# A nanobody against the small subunit of nitrite reductase

The target is the small subunit of NADH-dependent nitrite reductase from Gammaproteobacteria. The site is made mostly of loops, with aromatic side chains lying among charged ones.

Target sequence: MTRQVAIFRPYHSDQVFAISNIDPFFESSVLSRGLIAEHQGELWVASPLKKQRFRLSDGLCMEDEQFSVKHYDARVKDGVVQLRG

Starting nanobody (VHH): QLQLVESGGGLVQPGGSLRLSCEASGFISGIEYEGWYRQAPGKQRELVAFIDSDGDIYYADSVKGRFTISRDNAKNTVYLQMNSLRPEDTAIYYCAALTKQGSRRRMYWGKGTPVTVSS

Predicted structure:
């Protein structure tokens, strides 16, 4: 698992989310430090830089869809988060 | 199209100061923000500070209170005043700008200016 992928486990269960850690507005690896909030039944992470929001399920950027981030399928197996490439 | 040229790096003792400059030239229309990044050997590049077109400023926690970013629009130049320098500030410092033309955004980078803080 690289610093370029942000992993979120908001429910403390086997459900995990994985998106690029890069805030595309700043090309800065910071999204894992963002705040998670619910909006219309879905989870988003707000970047710590200018608060642009990225949906955890698919990486969609709320403020500018062209700046959406890569999403990865992820699971927990044998105590390890695994990403589908 | 857009070129960014850094200057002002060098060797300085701990506790000293440096002022970095980043002059923008070429196609400067549509700049949304300008900022400073740094990369120390063996580490990932990190955002240090930015100033956007509205004048909003960000500093990384590691530099708050010691570094000041400013802009002189008449000279198309962004400055980073670095005071109370520590060995941990040693890095290559890069100027960067995010531009937007229509719906398209693009990041531009300078070549970098090295800063060494050492006895």

Numbering is sequential along each chain and follows no antibody scheme. Every structure and outcome here is a computational prediction judged at the interface, with nothing measured.

In the starting model, the nanobody's Y33, F50 and M107 gather around target F26, while framework Y37 hydrogen-bonds to that residue's backbone. From CDR2, D52 and D56 form salt bridges with target K50, and Y58 joins framework L47 against target L49. Each round mutates the baseline, the best nanobody so far.

## CDR3 at target F25, D64 and F67

Round 1 tries F50M/L98V/S103H/R105S. F50 lies against target F26 and K50, while L98 grazes target F25 and S103 grazes target Q66. R105 rests on target F25 and F67 and pairs with target D64. The variant scores below the baseline. It has no reliable pose, so the lost salt bridge is only one possible cause.

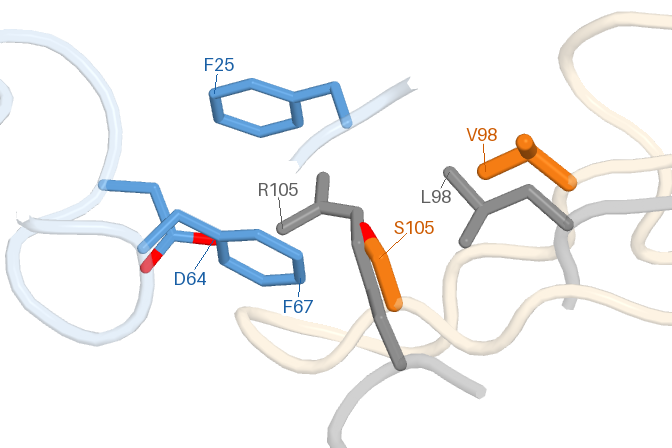
R105S and L98V near target F25, D64 and F67, with old side chains gray, new ones orange and target residues blue. Dashes in these pictures mark polar contacts in a single prediction; some don't hold up in repeat predictions, and the text doesn't count them.

Round 2, Y33E/R105Y, replaces the same arginine along with CDR1's Y33, which touches target F26 and hydrogen-bonds to the backbone of target F25. The predicted effect is negative. The placement is uncertain, but removing a positive charge while adding a negative one may suit this acidic surface poorly.

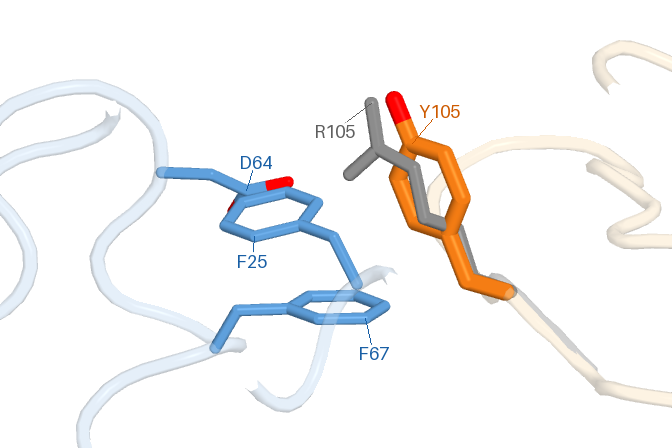
R105Y laid onto the earlier design's pose, beside target F25, D64 and F67.

In round 3, Y33V/R105K shrinks the ring beside target F26 and makes the partner of target D64 a lysine. It scores below the baseline, again without a dependable pose. Keeping the charge at 105 is evidently not enough in this pairing.

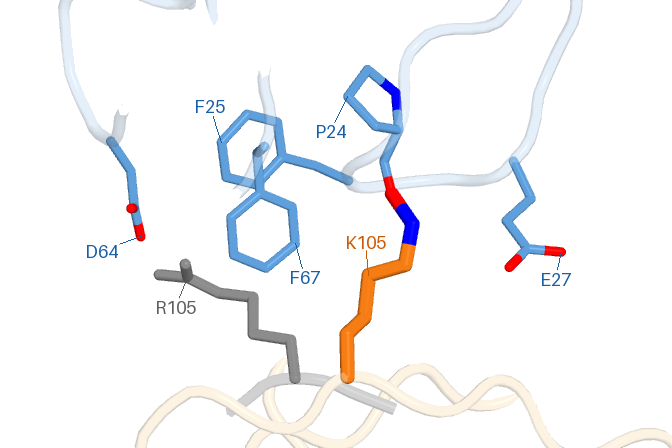
R105K with target P24, F25, E27, D64 and F67.

Round 4, Y33M/L98I/S103Q/R105F, changes three residues bordering target F25 and the serine near target Q66. The predicted effect is negative, and the model is too uncertain to show why. Every variant so far loses R105, but never by itself.

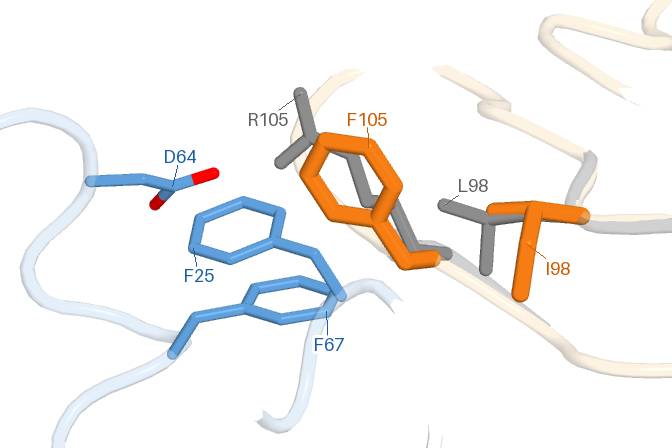
R105F and L98I overlaid on the earlier pose, with target F25, D64 and F67.

Round 5 makes L98M/K100R/R105Y/M107R. L98 only brushes target F25, K100 has no lasting contact, R105 spans target F25, D64 and F67, and M107 leans on target F26 and E27. The variant scores above the baseline and replaces it.

M98 now packs against target F25 and F67. Y105 covers both rings plus target E63 and D64, with a backbone hydrogen bond to the latter. R107 forms a salt bridge with target E27 and hydrogen-bonds to the backbone of target P24 and F25. Elsewhere, Y37 gains packing on target F26, Y33 loses its hydrogen bond, and L47 leaves target L49. A flexible methionine and a broad tyrosine plausibly bury the aromatic pair better together, though the four mutations share the credit.

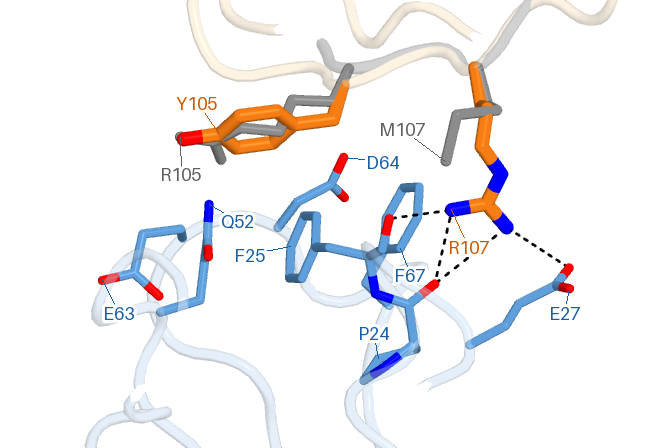
R105Y and M107R, with the old binder laid onto the new pose, among target P24, F25, E27, E63, D64 and F67.

Round 6, M98L/S103G, restores leucine where methionine meets target F25 and F67, and removes a side chain that now skims target E63 and D64. It scores below the baseline. No clear pose emerges, but branched leucine may lack methionine's reach.

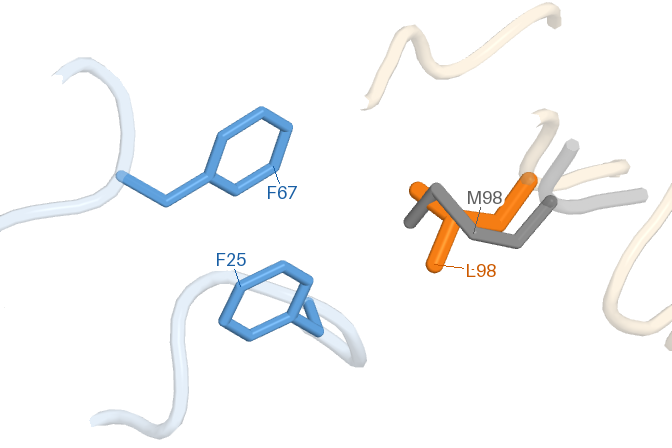
M98L beside target F25 and F67.

Round 7, M98G/Y105G, changes both side chains lying on target F25 and F67. The predicted effect is strongly negative. The new contacts cannot be trusted, though two glycines would be expected to uncover those rings and loosen CDR3.

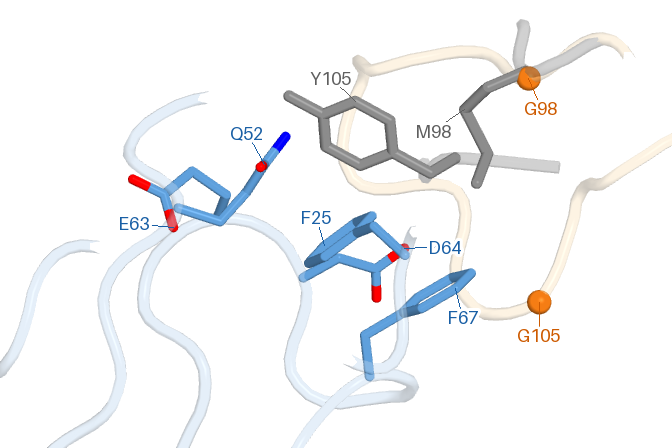
Y105G and M98G placed on the earlier pose, around target F25, E63, D64 and F67.

## Around target F26 and along the CDR3 rim

Round 8 tests F50L/R107H. F50 contacts target F26, L49 and K50, while R107 engages target E27 and the nearby backbone. The variant scores far below the baseline and cannot be placed with confidence. Leucine lacks a flat aromatic face, and histidine is shorter than arginine and mostly neutral, so either could be responsible.

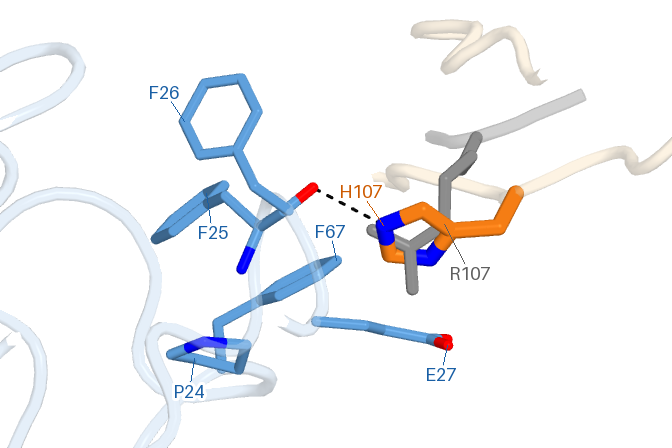
R107H with target P24, F25, F26, E27 and F67.

Round 9, E34M/R100K, alters a CDR1 and a CDR3 position, neither in steady contact with the target. It scores about level with the baseline, which stays. The new side chains make no lasting contact either, and although Y33 regains its hydrogen bond to target F25, no net benefit follows.

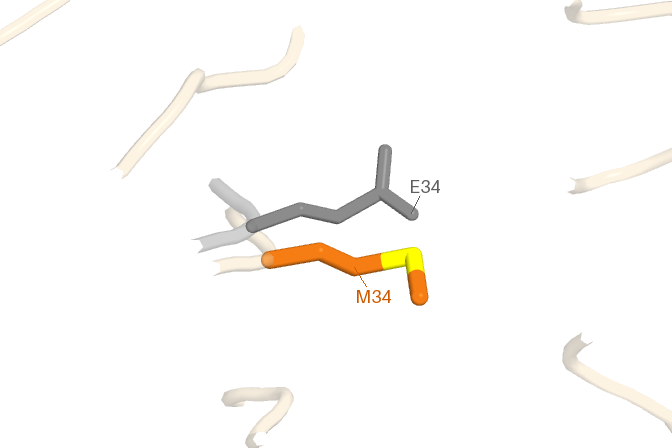
E34M, with no target residue close enough to draw.

Round 10 brings S103R/Y105H. S103 lightly touches target E63 and D64, and Y105 packs on those two and on target F25 and F67. The predicted effect is roughly neutral, so the baseline is kept. R103 hydrogen-bonds to the backbone of target M62 and E63, H105 adds a hydrogen bond to target D64 but leaves target E63, and Y33 recovers its backbone bond. These extra polar contacts may do little more than repay the cost of displacing water.

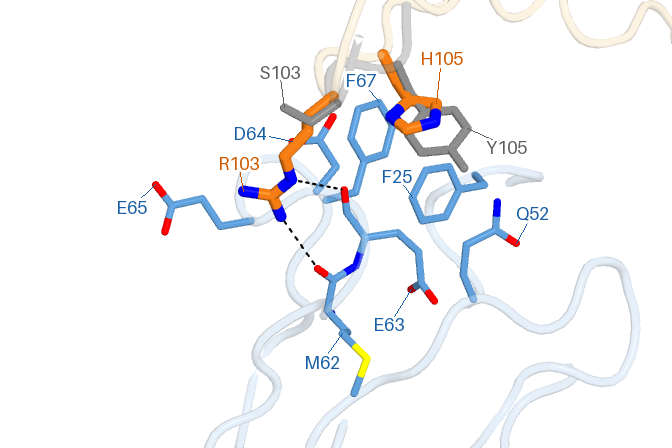
Y105H and S103R near target F25, M62, E63, D64 and F67.

Round 11 combines E34M/M98L/G102R/S103G. E34 and G102 have no regular partner, M98 sits on target F25 and F67, and S103 skims target E63 and D64. It scores below the baseline, with an unsettled pose. The overlap with round 6 casts suspicion on M98L or S103G without separating them.

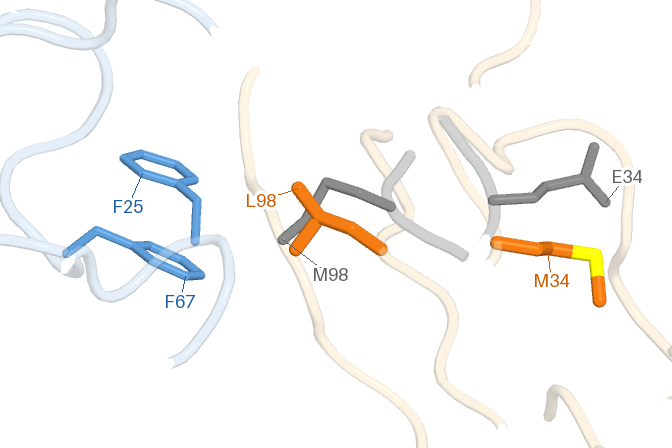
M98L and E34M, shown with target F25 and F67.

Round 12 is Y33E/R107K. Y33 packs against target F26 and K50, while R107 pairs with target E27 and bonds to the backbone of target P24 and F25. This variant scores far above the baseline and is carried forward.

E33 still touches target F26, K107 keeps only the bond to target F25, and Y37 loses its backbone hydrogen bond. These sparser contacts do not explain the gain. Glutamate may complement the charge of nearby target K50, but no salt bridge between them is modelled. Y33E also belonged to the losing pair in round 2, so any benefit may depend on its surroundings.

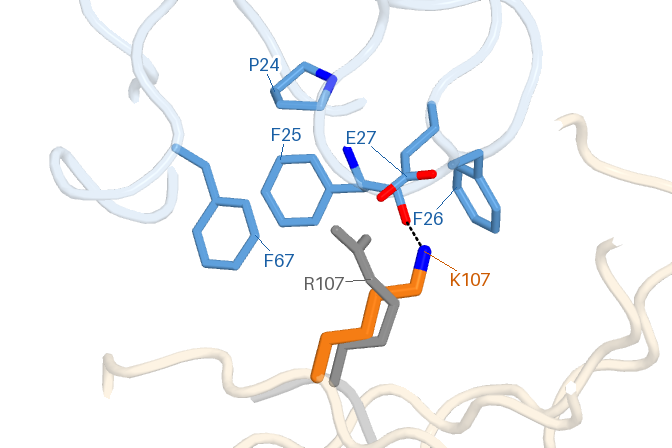
R107K among target P24, F25, F26, E27 and F67.

## CDR3 beside target E63, D64 and Q66

Round 13 introduces R104K/Y105I. R104 just reaches target D64 and Q66, and Y105 covers target F25, E63, D64 and F67. The predicted effect is negative. K104 remains peripheral, while I105 keeps both aromatic contacts and makes backbone hydrogen bonds to target D64 and Q66, but stops packing on the two acids. M98 shifts from target F67 to target F26, and framework Q44 gains a hydrogen bond to target Q4. The smaller, branched isoleucine probably covers this patch less well than a ring.

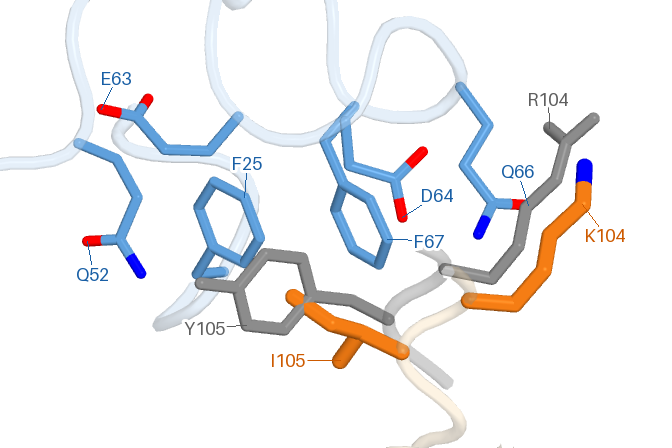
Y105I and R104K beside target F25, E63, D64, Q66 and F67.

Round 14, F50I/R104S, replaces the ring on target F26 and K50 and the arginine bordering target D64 and Q66. It scores far below the baseline, with no credible pose. As in round 8, a large drop accompanies an aliphatic residue at binder position 50, suggesting that the ring matters.

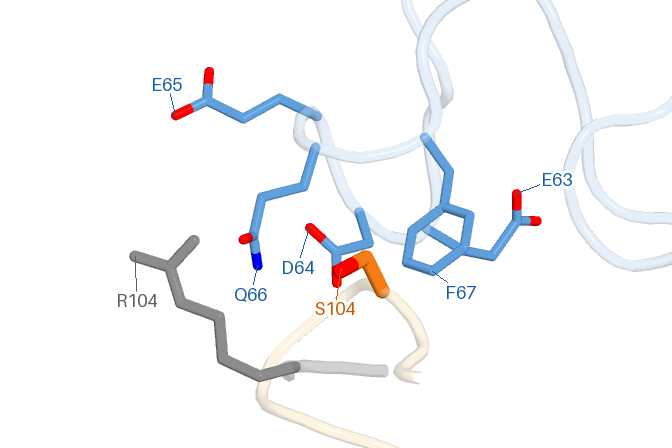
R104S superposed on the earlier pose, near target E63, D64, E65, Q66 and F67.

Round 15 makes M98I/Q101Y/S103R/K107R. M98 contacts target F25 and F67, Q101 has no stable partner, S103 brushes target E63 and D64, and K107 bonds to the backbone of target F25. The predicted effect is strongly negative, and the geometry is uncertain. Arginine is tolerated at 103 and 107 in earlier rounds, which points tentatively to M98I or Q101Y.

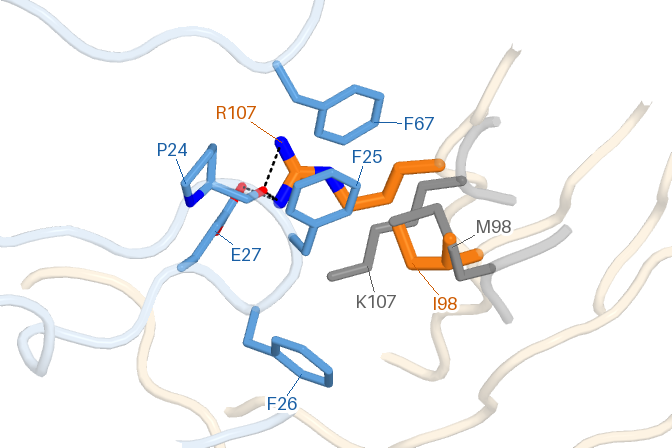
K107R and M98I with target P24, F25, F26, E27 and F67.

Round 16 tries E34M/S103G, where E34 makes no steady contact and S103 grazes target E63 and D64. It scores above the baseline and takes its place. The contacts are essentially unchanged, so any explanation, such as glycine easing a turn in CDR3, is conjecture. The result does make M98L the likelier culprit in rounds 6 and 11.

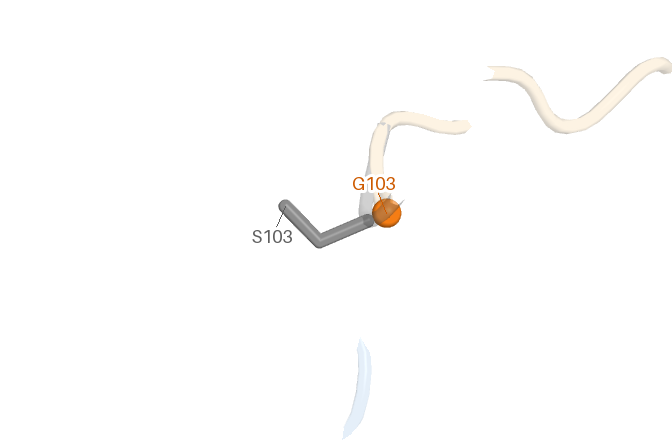
S103G, with no target residue near enough to be shown.

## The interface as a whole

The best design is that of round 16, which differs from the start by Y33E/E34M/L98M/K100R/S103G/R105Y/M107K. It scores far above the starting nanobody, and its interface is predicted with moderate confidence.

Final sequence: QLQLVESGGGLVQPGGSLRLSCEASGFISGIEEMGWYRQAPGKQRELVAFIDSDGDIYYADSVKGRFTISRDNAKNTVYLQMNSLRPEDTAIYYCAAMTRQGGRYRKYWGKGTPVTVSS

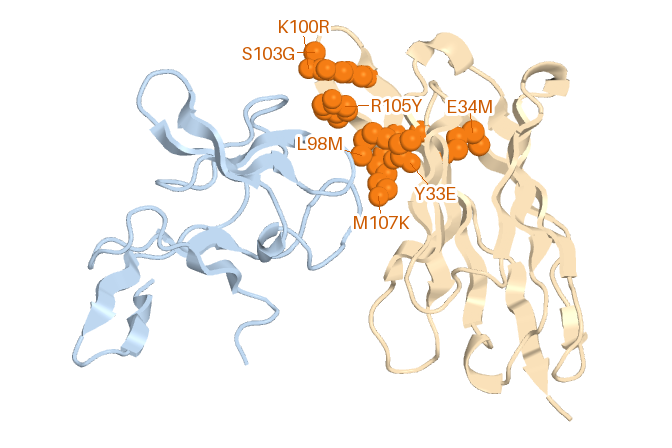
The whole final complex, with the target pale blue, the binder pale orange and side chains that differ from the start as orange spheres.

The predictions favor a binder that covers target F25 and F67 with methionine at 98 and a polar ring at 105, either tyrosine or, alongside R103, histidine. Around target F26 they favor keeping F50, supported by framework Y37 and L47, and pairing E33 with K107, which bonds to the target backbone. M34 and G103 help as a pair despite making little contact.

Salt bridges edge this modelled core: D52 with target K50, R45 with target E27, and R104 with target D64. Y58 adds packing on target L49.

The predictions disfavor variants with branched residues or glycine at 98, non-aromatic residues at 50, or no ring at 105 once M98 is present, although each of these came with other mutations. They also give no reason to chase hydrogen bonds for their own sake, since the design that adds them in round 10 merely holds level.